Client: How does a nanobody grip a helical surface where greasy side chains lie among charged ones? My target is an SCP2 domain-containing protein from Roseobacteraceae.

Target sequence: MSNEPRHLRDWIVALYAALDEAEPQRAEAIRKLAGDEISRMALDKDRITLRFVDGALIVRRMRASTAQLKSPHGATDRHTVTALLRGYMEISEAISNDHIRLHGTADQVMAICAIIEILVDASTRIPALQRLAEAFLATTDAGDIRGARKNRSNHRERIAQKENSLLRRHGLL

Starting nanobody: QLQLVESGGGLVQAGGSMRLSCAASRNVTLNSMGWHRQAPGKQRELVAKIFVFLTDYADSVKGRFTISRDNTKNTVYLQMNSLKVEDTAVYYCAARPLFIEPRYWGQGTQVTVSS

Computed backbone of the complex, before any changes:
């Protein structure tokens, strides 16, 4: 219990380590997509920077600062992550409706989207990633879930149109 | 909406080579692109797929087939070397957009390998 992730930094470190152990080719792809640039991520008010140095992921919690905090490269909230993990929301819906907010150049947004796809795909195969998802849900339990249950039967068709609109704005479709 | 058109199939002798092309009607840079094949009386099977620079191959074609893409032309290729009679099939191009399950399929191109 004391070793479970509590802060966004801890979740990201654990997630990457689990992927790297189970599927190093996918972890290498993430490293190459991220390059050597500093990335900024936020979960609610929990903000971090990420950077790869000599193949090692370095994650730091941020204090308030000038430009680096103004426009995180990716931002979301615990409600959105919970809905995604429980299957009440699709990732493309979350992006299209600004529940996951992506910022950057076209190349940066493309890389972020590709990294997300790699992680989502890998989570269907890697038990350690599934256990991390369960642990995250346990930290957000007992919240209001009244509106989270929905029929998903036709979401994918509608969401494809919305996802394409976001990607067109950045020149990726 | 997305249309995929395969080309490059035909008749080839065993041991020969052939290159298939798949032209997409729009940008597919962030699609997972793939080739599947269906031999007579068999189920359609994945042959190769590519997402960004990650490639995966069926065991039966590893070392003989190479998938590649040219995003400026919205085209995906399958280079097939050391062809065997068992490679005879209709080859289908497939595209899966980001974050959705359904694939788009081409109409297929016949590859026939004669002994």
């Amino acid at each position: 219990m004391s070793n479970e992730p509590r802060h966004l930094r801890d979740w990201i470190v654990a997630l990457y380590a689990a992927l790297d152990e189970a599927e190093p080719q996918r972890a290498e792809a993430i490293r190459k997509l991220a390059g050597d640039e500093i990335s900024r991520m936020a979960l609610d008010k929990d903000r971090i920077t990420l950077r790869f140095v000599d193949g090692a992921l370095i994650v730091r919690r941020m204090r308030a600062s000038t430009a680096q905090l103004k426009s995180p490269h990716g931002a979301t909230d615990r409600h959105t992550v919970t809905a995604l993990l429980r299957g009440y929301m699709e990732i493309s819906e979350a992006i299209s409706n600004d529940h996951i907010r992506l910022h950057g150049t076209a190349d940066q947004v493309m890389a972020i989207c590709a990294i997300i796809e790699i992680l989502v795909d890998a989570s269907t195969r890697i038990p350690a990633l599934q256990r991390l998802a369960e642990a995250f849900l346990a930290t957000t339990d007992a919240g209001d879930i009244r509106g989270a249950r929905k029929n998903r039967s036709n979401h994918r068709e509608r969401i494809a149109q919305k996802e394409n609109s976001l990607l067109r704005r950045h020149g990726l479709l | 909406q997305l249309q995929l058109v395969e080309s490059g199939g035909g008749l080839v002798q065993a041991g020969g080579s052939m290159r298939l092309s798949c032209a997409a009607s729009r940008n597919v840079t962030l699609n997972s692109m793939g080739w599947h094949r269906q031999a007579p009386g068999k189920q359609r099977e994945l042959v190769a797929k590519i997402f960004v620079f990650l490639t995966d191959y069926a065991d039966s074609v590893k070392g003989r087939f190479t998938i590649s893409r040219d995003n400026t032309k919205n085209t995906v290729y399958l280079q097939m070397n050391s062809l065997k009679v068992e490679d005879t099939a209709v080859y289908y191009c497939a595209a899966r957009p980001l974050f959705i399950e359904p694939r788009y399929w081409g109409q297929g191109t016949q590859v026939t390998v004669s002994s």

Consultant: It has to cover nonpolar surface without stranding charges away from water. Here, both the structures and the shifts in binding are computed, not measured. Numbering runs sequentially along each chain, and each variant is compared with the baseline, the best design so far.

Client: What does F99N do in CDR3?

Consultant: Binder Phe99 nestles among target Ile91, Ser92, Ile95, Cys113, Ile116 and Glu117. The variant is predicted to bind far worse. No reliable pose emerges, probably because small, polar asparagine cannot fill this mostly greasy pocket.

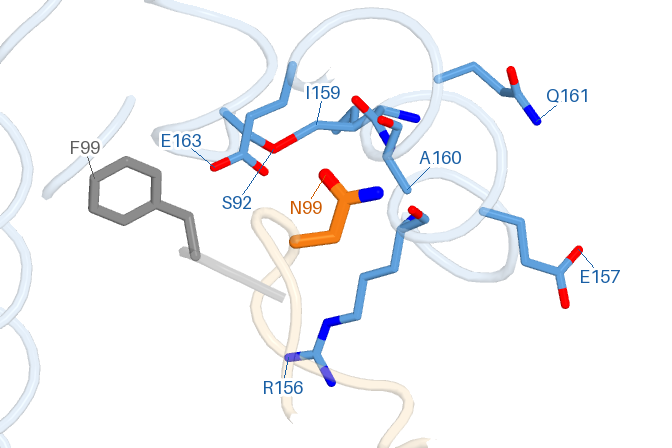
F99N, with the old side chain gray, the new one orange and target residues blue, including Ser92, Ile159 and Glu163. Here and below, any dashes link polar atoms that lie close in one sampled model; the text follows the consensus of the predictions, so the two can differ.

Client: And R96H, in the same loop?

Consultant: Binder Arg96 forms a salt bridge with target Glu117. Predicted binding is much worse with histidine. Shorter and mostly neutral, it likely cannot maintain that pairing.

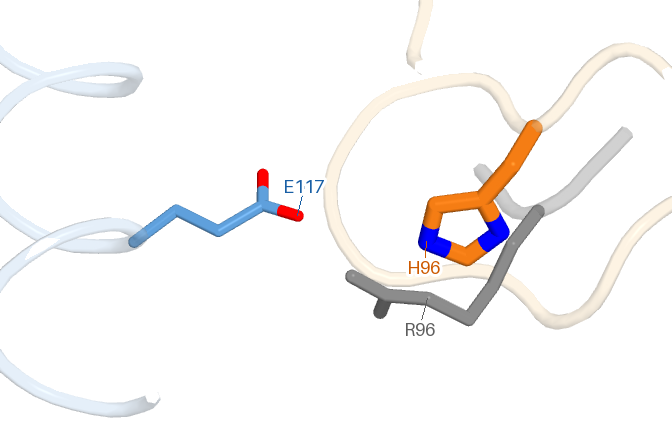
R96H beside target Glu117.

Client: What about D56Y in CDR2?

Consultant: Binder Asp56 pairs with the target's Arg26. This variant is predicted to bind far worse. Tyrosine removes the negative charge and adds bulk, and either could be responsible.

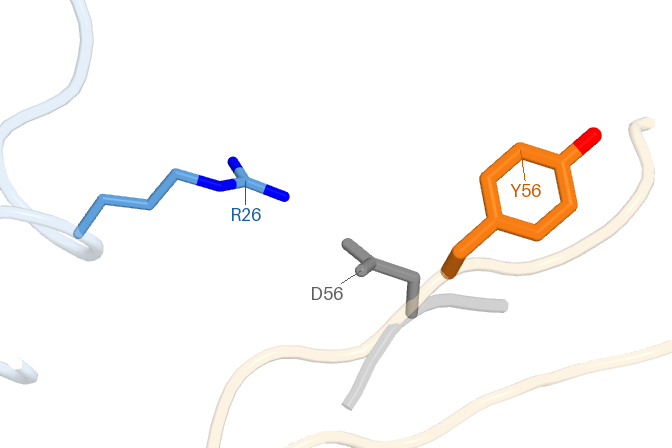
D56Y beside target Arg26.

Client: How does L98F fare?

Consultant: Leu98, in CDR3, rests against target Cys113 and Glu117. Modelled binding becomes much worse. A rigid ring may be too large to sit against this helix.

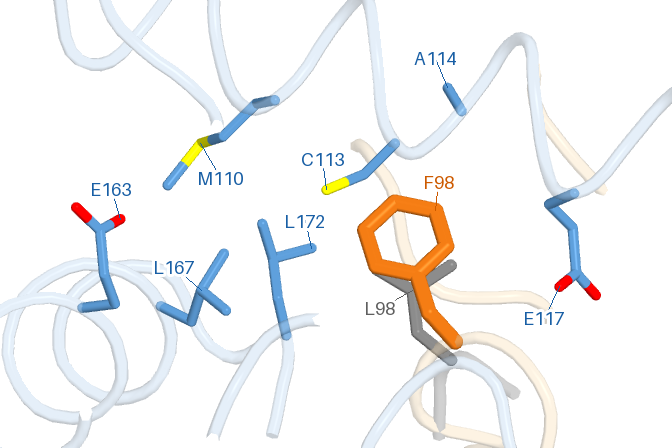
L98F with target residues including Cys113, Ala114 and Glu117.

Client: And L54Y?

Consultant: Leu54, in CDR2, touches target Ala29 and Ile118. With tyrosine, the nanobody is predicted to bind far worse. This nonpolar patch may not accommodate the ring or its hydroxyl.

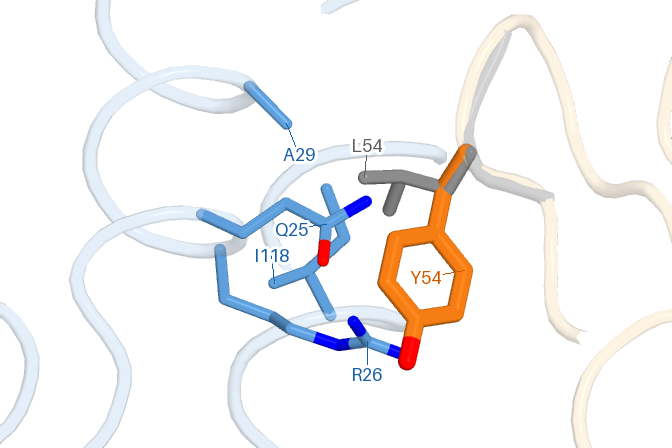
L54Y with target Gln25, Arg26, Ala29 and Ile118.

Client: What happens with L98V?

Consultant: This again replaces the binder leucine lying against target Cys113 and Glu117. The variant is predicted to bind far better and becomes the baseline. Val98 keeps only the Glu117 contact, while in CDR1, Thr29 now reaches target Met110 and Leu30 reaches target Ala114. A smaller side chain may let the nanobody settle closer, which also fits the phenylalanine result.

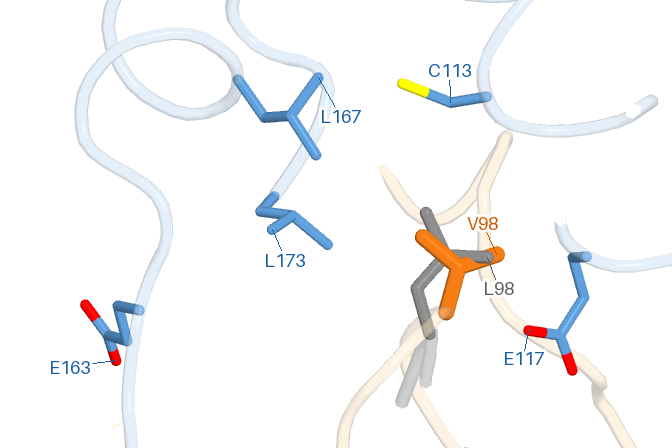
L98V with target residues including Cys113 and Glu117.

Client: With Val98 carried forward, what does E101V do?

Consultant: Glu101, in CDR3, has no lasting contact with the target. The prediction is much worse binding. The contacts don't explain this, though an effect on loop shape or overall charge is possible.

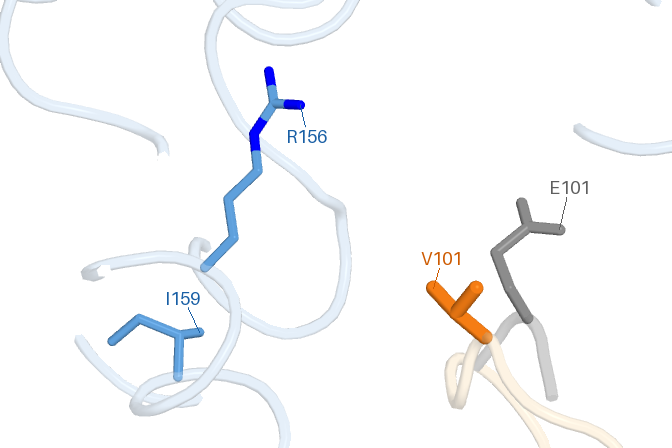
E101V with target Arg156 and Ile159.

Client: And F53L together with E101V?

Consultant: Phe53, in CDR2, leans on target Ala29 and Lys32, while binder Glu101 lacks a steady partner. The pair is predicted to bind far worse. Since E101V does that alone, this says little about F53L.

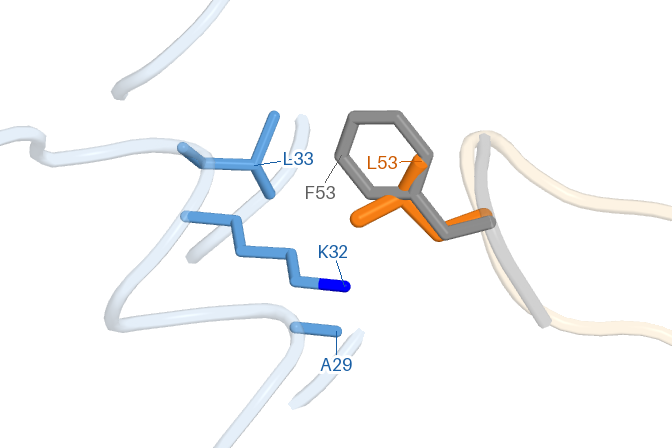
F53L, from the paired changes, with target Ala29, Lys32 and Leu33.

Client: What about F53L by itself?

Consultant: Only the ring against target Ala29 and Lys32 is replaced. Again, predicted binding is far worse. Leucine is hydrophobic too, so its shorter reach or branched shape may be the difficulty.

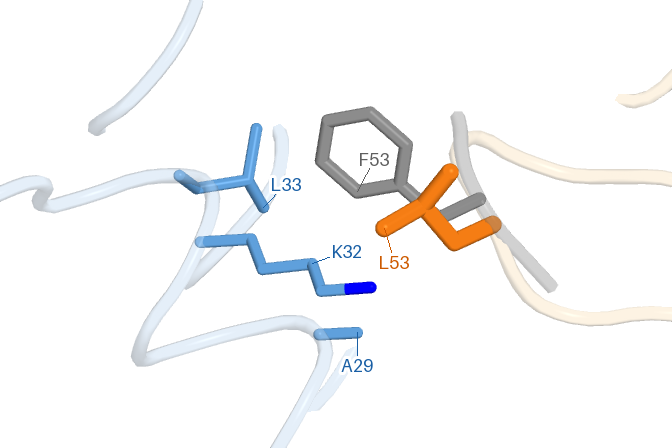
F53L with target Ala29, Lys32 and Leu33.

Client: How do L54F and F99V do together?

Consultant: In this baseline, binder Leu54 touches target Gln25, Arg26, Ala29 and Ile118, and binder Phe99 occupies its pocket. The variant is predicted to bind much worse. One change may crowd its site while the other leaves a cavity, but their effects cannot be separated.

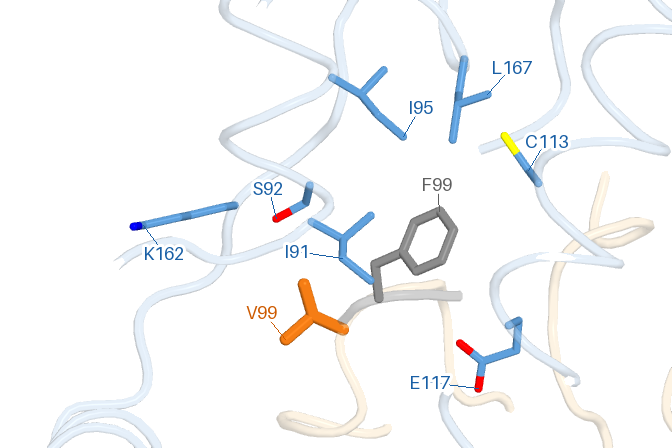
F99V with target residues including Ile91, Ile95 and Cys113.

Client: And F51T with E101P?

Consultant: Phe51, in CDR2, covers target Ala114, Glu117 and Ile118; binder Glu101 has no persistent contact. Expected binding is far worse. Lost nonpolar coverage, a proline-constrained CDR3, or both could account for it.

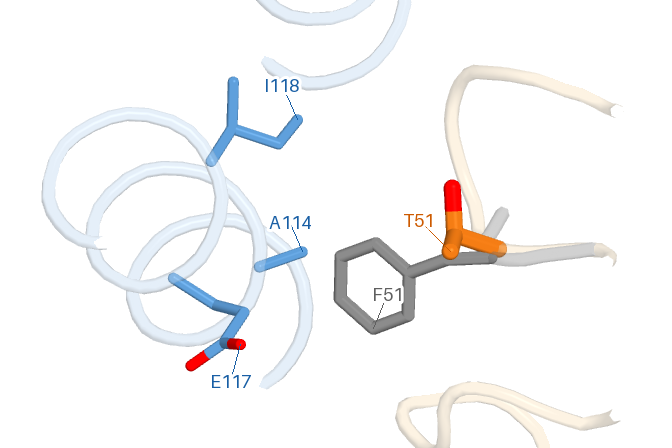
F51T with target Ala114, Glu117 and Ile118.

Client: What does N27S do in CDR1?

Consultant: Binder Asn27 hydrogen-bonds to the backbone of Gly171, in a target loop. The serine version is predicted to bind much worse. Serine can form hydrogen bonds but may be too short for this one.

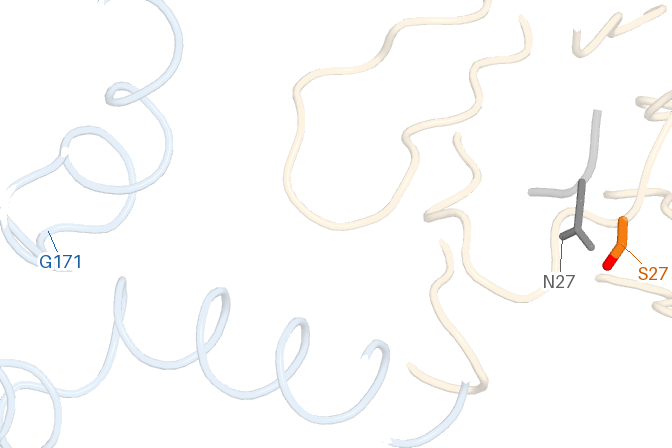
N27S beside target Gly171.

Client: What about R26Y plus L30V, also in CDR1?

Consultant: The binder's Arg26 only grazes target Leu173, whereas its Leu30 sits against target Met110, Cys113, Ala114 and Leu172. Together the changes make modelled binding far worse. Shortening the well-engaged leucine is a plausible cause, though neither change is isolated.

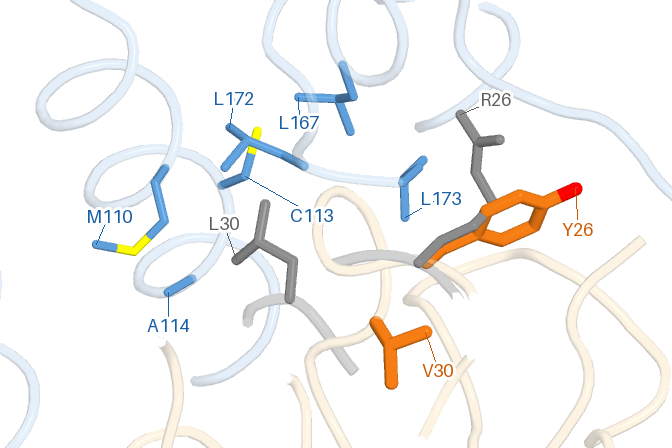
L30V and R26Y with target residues including Met110, Leu172 and Leu173.

Client: And F51V alone?

Consultant: That replaces the binder's ring over target Ala114, Glu117 and Ile118. It is predicted to bind far worse. Valine resembles threonine in size but is nonpolar, suggesting that greasiness without enough surface falls short here.

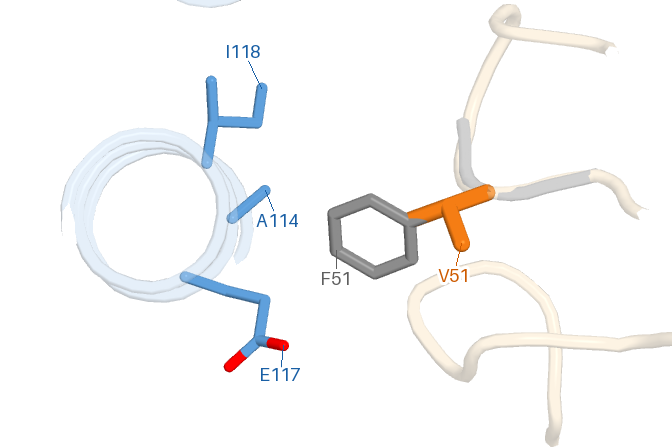
F51V with target Ala114, Glu117 and Ile118.

Client: How does F99N fare with Val98 present?

Consultant: Binder Phe99 still occupies the pocket lined by target Ile91, Ile95 and Ile116. Predicted binding is once more far worse. The pocket appears to need a large nonpolar occupant with either neighbor.

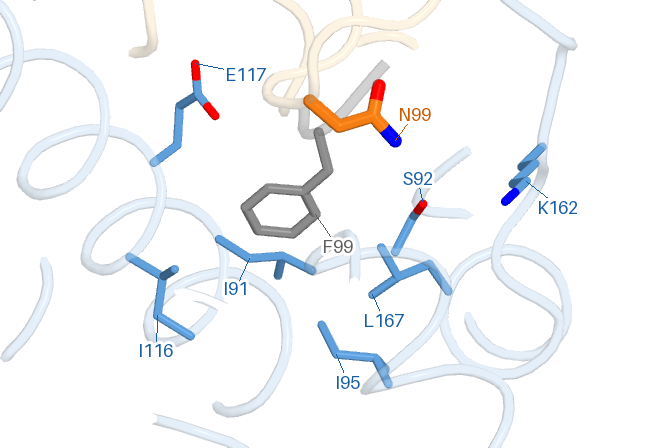
F99N with target residues including Ile91, Ile95 and Ile116.

Client: What happens with F53M and P102A?

Consultant: Binder Phe53 touches target Ala29 and Lys32, while Pro102, in CDR3, makes no steady contact. This variant is predicted to bind far better, and both changes join the baseline. Met53 keeps those partners and adds target Leu33, which Phe53 touches in the starting design. Ala102 has no steady contact either, but binder Phe99 gains a backbone hydrogen bond to target Glu117. Flexible, unbranched methionine may fit where leucine cannot, and losing proline may relax CDR3, but neither change can be credited alone.

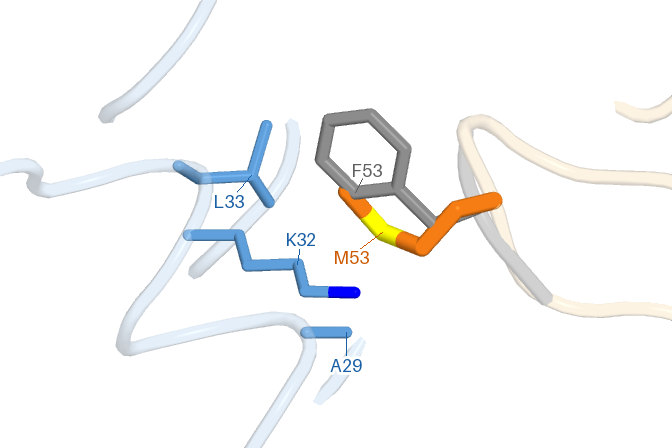
F53M with target Ala29, Lys32 and Leu33.

Client: Which design is best overall?

Consultant: The one carrying F53M, L98V and P102A. It has a confidently modelled interface and is predicted to bind far better than the start.

Its sequence: QLQLVESGGGLVQAGGSMRLSCAASRNVTLNSMGWHRQAPGKQRELVAKIFVMLTDYADSVKGRFTISRDNTKNTVYLQMNSLKVEDTAVYYCAARPVFIEARYWGQGTQVTVSS

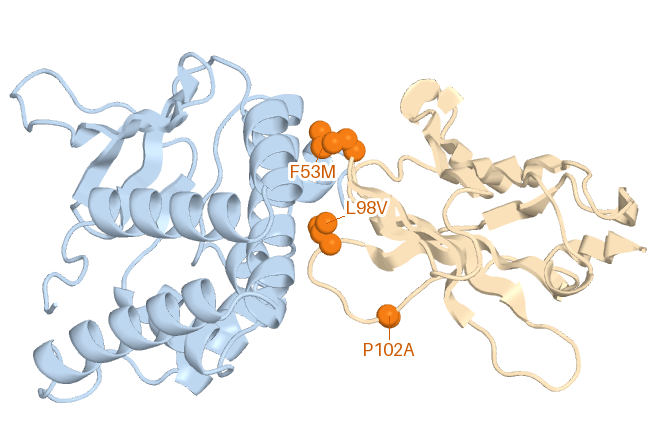
The whole final complex, with the target pale blue, the binder pale orange and side chains that differ from the start as orange spheres.

Client: So what does this target want from a binder?

Consultant: The predictions favor closely fitted nonpolar side chains. On the binder, that means Phe99 in the isoleucine-lined pocket, Phe51 over target Ala114 and Ile118, leucines at 30 and 54, and compact valine at 98. Methionine suits 53, at least alongside Ala102. They also favor two salt bridges, binder Asp56 to target Arg26 and binder Arg96 to target Glu117, and keeping binder Asn27 and Glu101, although the latter's role is unexplained. They argue against shrinking the rings at 51 and 99, putting aromatics at 54 or 98, placing leucine at 53, or giving up either charge pair.